Researcher: The target is limonene-1,2-epoxide hydrolase from Sphingomonadales. What site does it offer our 88-residue minibinder?

The target sequence is: MTPIETIEAFIAAWGEYDLEKIYSFMADDIEWTDIPLSTVRGIDQVRAKIAMFPGVEACGFETHHIAANGNVVLTERTDWFEMKGKRRTIRVMGTFELDEEGKIAKWRDYLDSAEFQREFGDLAGG

The starting binder is: SKYRFTDEQIEEILSIVREMFGDPELEGRVLAAIEVMAQHAPYYGFSLPAQVKTIYNYIVQYLKEKGREVSSEEKREELRRKLEAVAR

Predicted structure:
Amino acid sequence: MTPIETIEAFIAAWGEYDLEKIYSFMADDIEWTDIPLSTVRGIDQVRAKIAMFPGVEACGFETHHIAANGNVVLTERTDWFEMKGKRRTIRVMGTFELDEEGKIAKWRDYLDSAEFQREFGDLAGG
Amino acid sequence: SKYRFTDEQIEEILSIVREMFGDPELEGRVLAAIEVMAQHAPYYGFSLPAQVKTIYNYIVQYLKEKGREVSSEEKREELRRKLEAVAR
Repeated sequence: MTPIETIEAFIAAWGEYDLEKIYSFMADDIEWTDIPLSTVRGIDQVRAKIAMFPGVEACGFETHHIAANGNVVLTERTDWFEMKGKRRTIRVMGTFELDEEGKIAKWRDYLDSAEFQREFGDLAGG
Repeated sequence: SKYRFTDEQIEEILSIVREMFGDPELEGRVLAAIEVMAQHAPYYGFSLPAQVKTIYNYIVQYLKEKGREVSSEEKREELRRKLEAVAR
């Protein structure tokens, strides 16, 4: 698969919310960063990050634009999640760096933390 | 910090996991989850009681993935009760 095809398939796995399929696209030592929120490294920390948002009823990454430069894929997306009977959205610019095996080695999403707090903050219980 | 468990609270959580499940891999994953939550918590007020709920759900999901699902309501309530006590 081309780098773009790989990221399109990864996005589709999120749209199915198939966690094992999602993990199958990731390098064992993946680095996943939400700027400025966090960086997680390795699949165990990825599982932990996903666990922070339980009860996903449906989701999808609406990709507006996608482009590649070699093994780096760039996306402009609106990610949406249905949780506690409400659709929540977050706009992101994302980068994906694939390794020689075609696995995602680095994933950086650039987002607005105030937007994140507004859309998801009631789930934190505070 | 009101968004970070103390070392004593962390050991208490890990002790609950150890005593109930005897699973060092699960202990490691729970500790990793605590670290990840501490990074996110200041950005949207992720309270310690909410973090306890996340830990509970993470443990249940882990056990399901390993074919060791916690199926009885009594056992799930015991886990929830013990974890909630840590955040008080």

Modeller: The site spans a strand and adjoining loop around target residues 34 to 40, a helix carrying D44, R47 and M52, the loop residue F53, and another helix carrying F116 and A124. The binder meets it with helix 2, the following loop and part of helix 3. All structures and binding outcomes here are predictions, with no measurements behind them. Each variant is compared with the working design, the best one so far.

Researcher: What does Y44L/A50I do?

Modeller: It is predicted to bind about as well, so the starting design stays. In the binder's loop, leucine keeps the tyrosine's contacts with target F53 and F116 but trades Q117 and A124 for F120. On helix 3, isoleucine rests against target A124, which alanine only grazed, while binder Y43 loses target P36. Gains and losses may cancel.

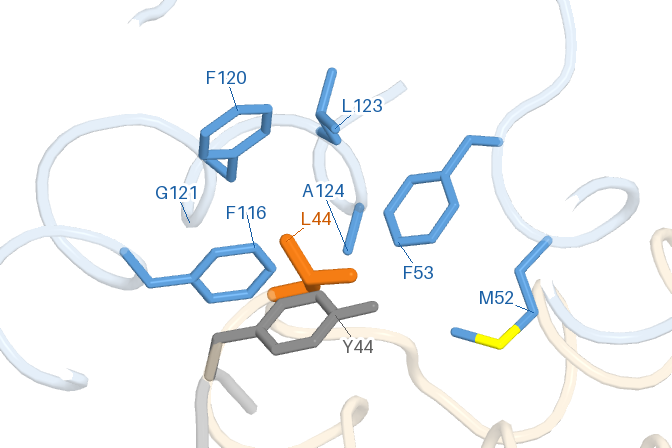
Binder Y44L near target F53, F116, F120 and A124, with the old side chain gray, the new one orange and target residues blue. Throughout, dashed lines are the polar contacts of just the one model drawn; the text counts only contacts that most of the models share.

Researcher: And R29E/E35F, on helix 2?

Modeller: That pair is expected to hurt and is dropped. Binder R29 lies against target R47 despite their like charges, and binder E35 skims target Q45. Reversing the charge looks sensible, but the variant has no reliable modelled placement, so contacts cannot explain the result.

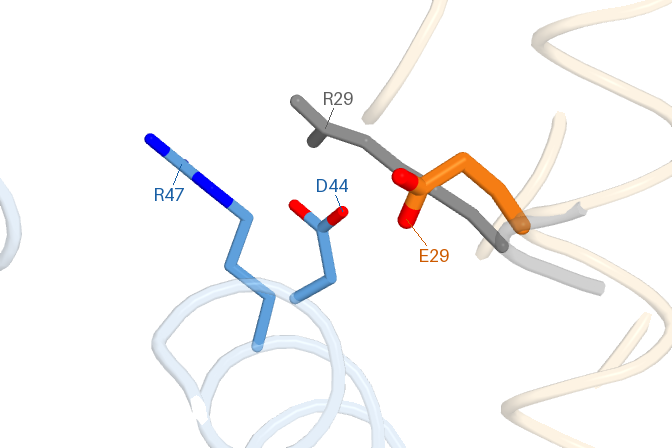
Binder R29E beside target D44 and R47.

Researcher: How about G28R/H40Y?

Modeller: It is predicted to bind better and becomes the working design. On helix 2, tyrosine keeps histidine's packing against target L37, S38, K49 and M52 and its hydrogen bond to S38, then adds hydrogen bonds to D34 and K49. Binder A32 and E35 also pick up contacts around target Q45. Position 28 has no consistent partner before or after, so tyrosine's longer reach is a plausible explanation, though the substitutions are not separated.

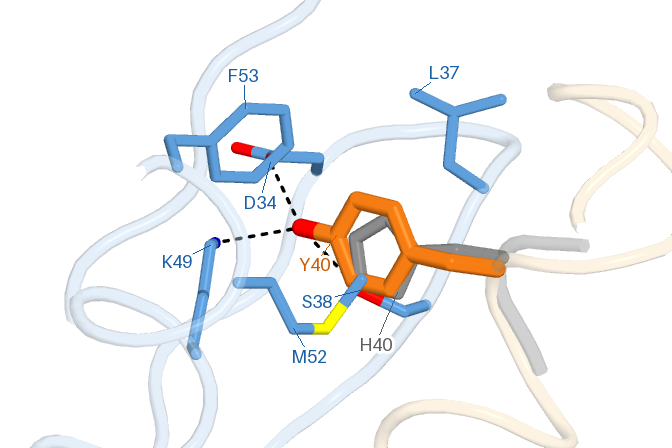
Binder H40Y among target D34, L37, S38, K49 and M52.

Researcher: What happens with R29S/Y58A?

Modeller: Predicted binding is about the same, and neither is kept. Serine gives up the contact with target R47, and alanine on helix 3 hardly reaches target A51, where tyrosine rested. Meanwhile binder E65 forms a salt bridge with target R47, and binder T54 meets target M52, which may compensate.

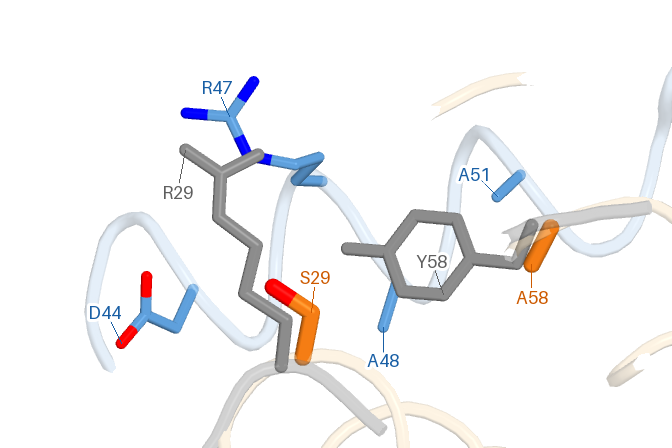
Binder R29S/Y58A with target D44, R47, A48 and A51.

Researcher: And R29Q/A50W?

Modeller: This variant is predicted to bind worse and is set aside. It neutralizes the arginine beside target R47 and puts a bulky ring where alanine brushed target A124. Crowding is conceivable, but the modelled complex is too uncertain to show a cause.

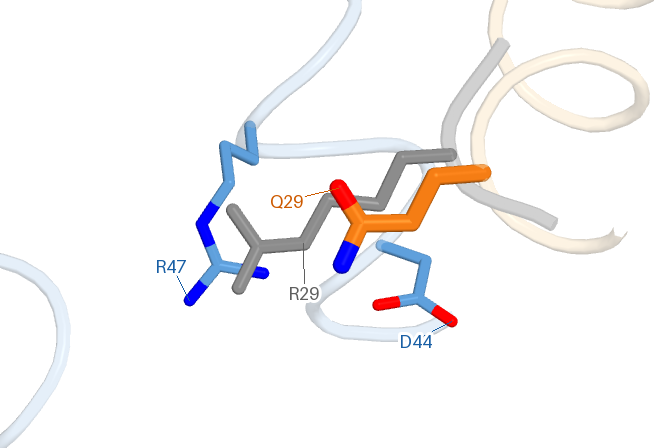
Binder R29Q near target D44 and R47.

Researcher: What about Q39A alone?

Modeller: It is expected to make little difference, so glutamine stays. On helix 2, it lies against target S38 and hydrogen bonds to the backbone of T39. Alanine retains only a faint touch on S38, and binder Y40 loses its hydrogen bond to that serine. These polar contacts seem dispensable, perhaps because water can replace them.

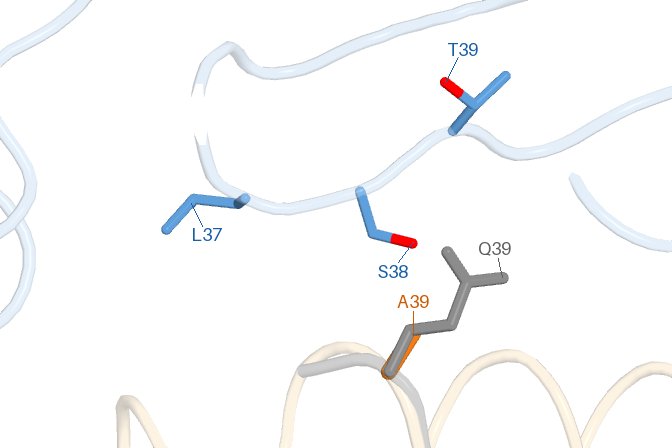
Binder Q39A alongside target L37, S38 and T39.

Researcher: What does A33L do?

Modeller: It is expected to help, and it joins the working design. Alanine on helix 2 scarcely reaches target A48, whereas leucine packs against it. With a single substitution, the credit is clear. The likely reason is that a larger hydrophobic side chain fills the space over a small target residue and buries more nonpolar surface.

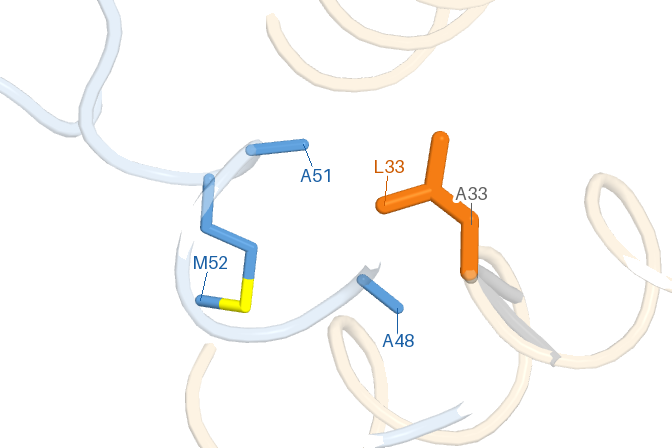
Binder A33L with target A48, A51 and M52.

Researcher: How does R28K/V36M fare?

Modeller: It is predicted to bind far worse and is discarded. In the current working design, binder R28 forms a salt bridge with target D44, and binder V36 nestles among target V40, Q45, A48 and K49. Methionine may be too long for that space, but the variant has no dependable pose, and lysine could share the blame.

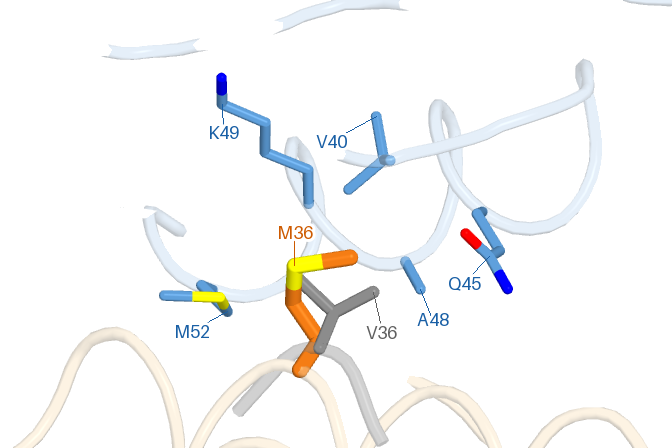
Binder V36M among target V40, Q45, A48 and K49.

Researcher: And A32Y/M37G?

Modeller: This pair is expected to hurt greatly and is not kept. Tyrosine meets the same target residues as alanine, D44 and Q45, while glycine loses nearly all of methionine's contact with target M52. Binder V36 also loses target Q45 and A48, although binder L33 gains target M52 and binder Y40 gains target F53. Glycine may leave a cavity and loosen helix 2, but its effect is not isolated.

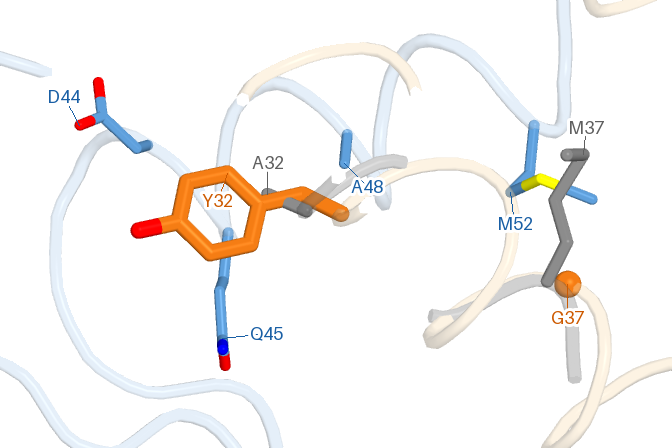
Binder A32Y/M37G with target D44, Q45, A48 and M52.

Researcher: What about R28K/R29K?

Modeller: It is predicted to bind far worse, so both arginines stay. The salt bridge to target D44 passes from binder position 28 to 29, which leaves target R47. Binder A32 loses target D44 and Q45, and binder E25 comes close to the similarly negative D44. Preserving charge evidently need not preserve geometry, though these shifts may not explain so large a drop.

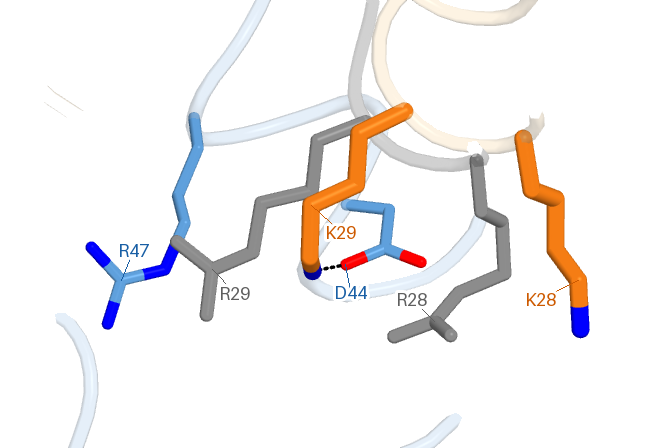
Binder R28K/R29K beside target D44 and R47.

Researcher: What does V36Y do?

Modeller: It is expected to hurt severely, and valine stays. Valine sits enclosed by target V40, Q45, A48 and K49, and with tyrosine no trustworthy arrangement emerges. Together with the methionine variant, this suggests a recess that accepts a compact side chain and has little spare room.

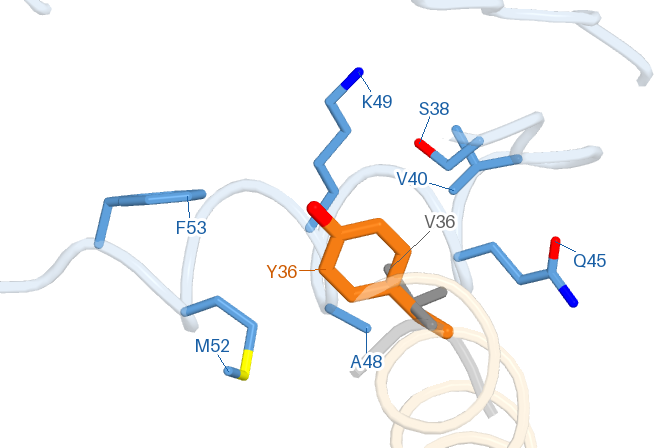
Binder V36Y with target V40, Q45, A48, K49 and M52.

Researcher: And R29E by itself?

Modeller: It is predicted to bind worse and is dropped. Arginine sits near the positive target R47, but glutamate ends up near the negative target D44, and binder A32 loses target Q45. The substitution appears to exchange one repulsion for another while sacrificing packing. On a patch of mixed charge, both neighbours need considering.

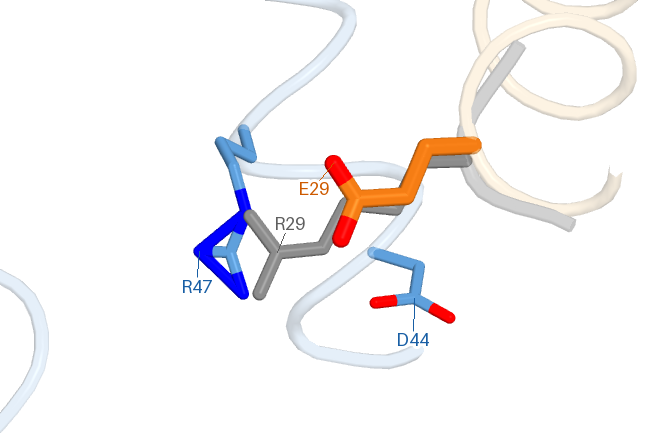
Binder R29E with target D44 and R47.

Researcher: How about Y44F/T54L?

Modeller: This variant is predicted to bind better, and both substitutions are carried forward. Phenylalanine keeps the loop's contacts with target F53, F116, G121 and A124 and adds F120. On helix 3, leucine settles against target M52, which threonine only grazed, and binder Y40 gains target F53. Each substitution removes a hydroxyl, which probably suits this hydrophobic surface, but their separate shares are unknown.

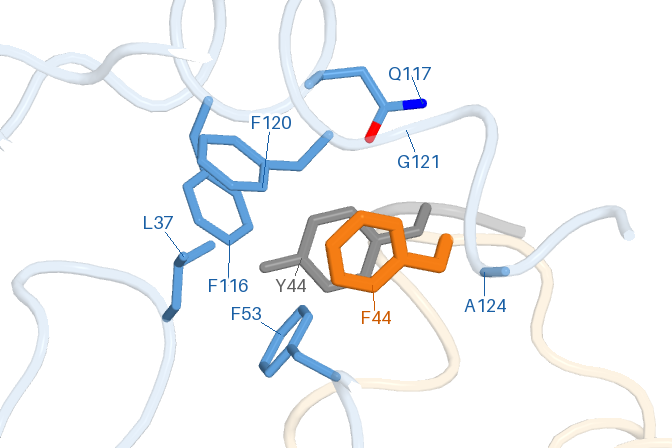
Binder Y44F among target F53, F116, F120, G121 and A124.

Researcher: What happens with Y40F/Y43G?

Modeller: That is expected to hurt, so both tyrosines remain. Phenylalanine preserves the packing at position 40 but cannot hydrogen bond to target D34 and S38. In the loop, glycine gives up contact with target L37 and a hydrogen bond to the backbone of P36, merely brushing Q117. Either loss, or a floppier loop, could be responsible.

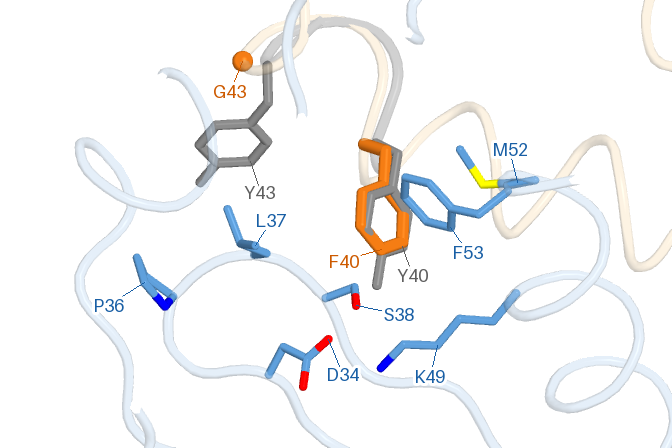
Binder Y40F/Y43G near target D34, P36, L37 and S38.

Researcher: And R28H/G45P?

Modeller: The pair is expected to help and becomes the working design. Histidine only skims target D44, giving up arginine's salt bridge, and proline lightly touches target A124, where glycine had no steady partner. Binder A32 and E35 lose their contacts around target Q45, while binder V36, Y43 and F44 gain target M52, P36 and Q117, respectively. The substituted residues' own contacts do not explain the gain. Proline may stiffen the loop in a useful shape, but it never appears alone.

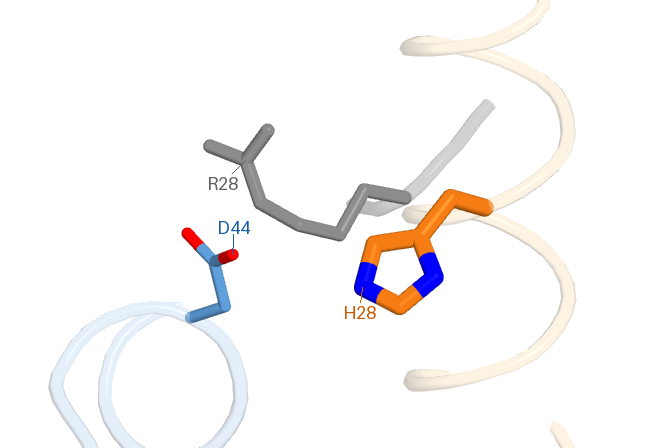
Binder R28H beside target D44.

Researcher: What does F44L/F46L do?

Modeller: It is predicted to bind about equally well, so the phenylalanines stay. Binder L44 keeps target F53 and A124 and adds L123, but loses F116, Q117, F120 and G121. Binder L46 keeps target A124 while losing M52 and F53. The backbone hydrogen bond from binder S47 to target A124 also goes. New contacts on helix 2, including a salt bridge from binder R29 to target D44, may offset these losses.

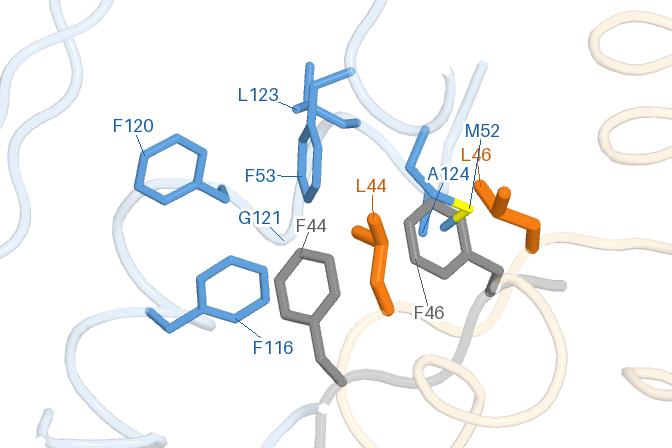
Binder F44L/F46L with target M52, F53, F116, L123 and A124.

Researcher: How about A50Y/Y58R, on helix 3?

Modeller: It is predicted to bind worse and is not adopted. Tyrosine turns alanine's glancing contacts into packing against target A124 and G125, with a hydrogen bond to the backbone of L123. However, position 58 loses target A51 and brings a positive charge near target R47, which binder R29 no longer rests against. That repulsion may outweigh the added contacts, though neither substitution is isolated.

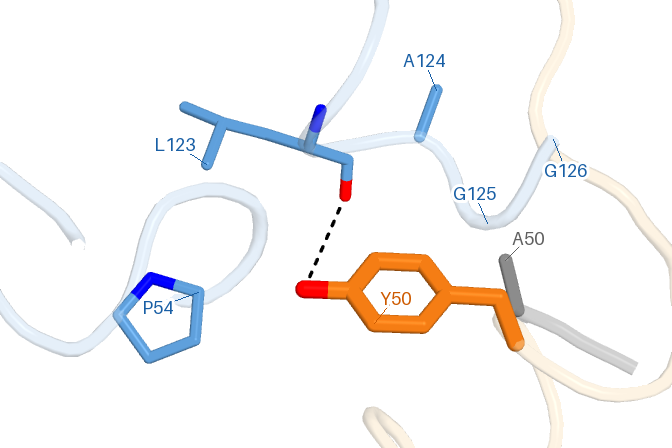
Binder A50Y near target P54, L123, A124 and G125.

Researcher: Which design comes out best overall?

Modeller: The one carrying G28H/A33L/H40Y/Y44F/G45P/T54L relative to the start. It is predicted to bind far better than the starting design, and its interface is modelled with confidence.

Its sequence is: SKYRFTDEQIEEILSIVREMFGDPELEHRVLALIEVMAQYAPYFPFSLPAQVKLIYNYIVQYLKEKGREVSSEEKREELRRKLEAVAR

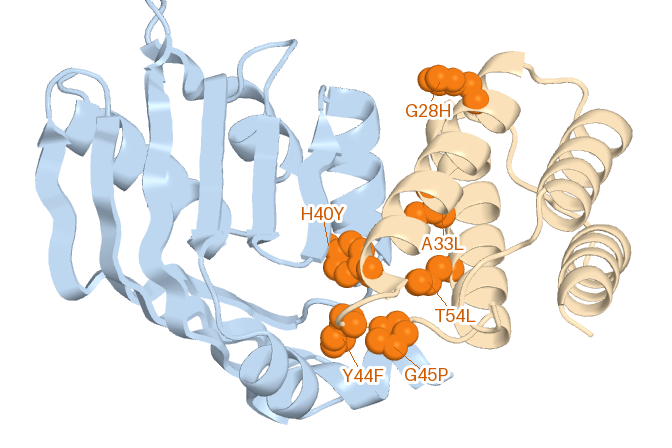
The whole final complex, with the target pale blue, the binder pale orange and side chains that differ from the start as orange spheres.

Researcher: So what does this target want from a binder?

Modeller: The predictions favor a closely fitted, largely hydrophobic face. On binder helix 2, that means leucine at 33 over target A48, compact valine at 36, methionine at 37 against target M52, and tyrosine at 40, which both packs and hydrogen bonds along the target strand. In the binder loop, F44 and F46 cover the patch around target F53 and A124, though leucines are tolerated, with Y43 and P45 alongside. Helix 3 contributes L54 against target M52. Among the gains, only A33L is isolated; the others are supported as pairs.

The predictions argue against bulk at binder position 36 and glutamate at 29. With less certainty, since these come from paired substitutions, they also disfavor glycine at 37 or 43, lysine at 28 and arginine at 58. Charge matching around target D44 and R47 is an unreliable guide, and the predictions more often favor filling nonpolar space near target A48, M52 and F53 without crowding it.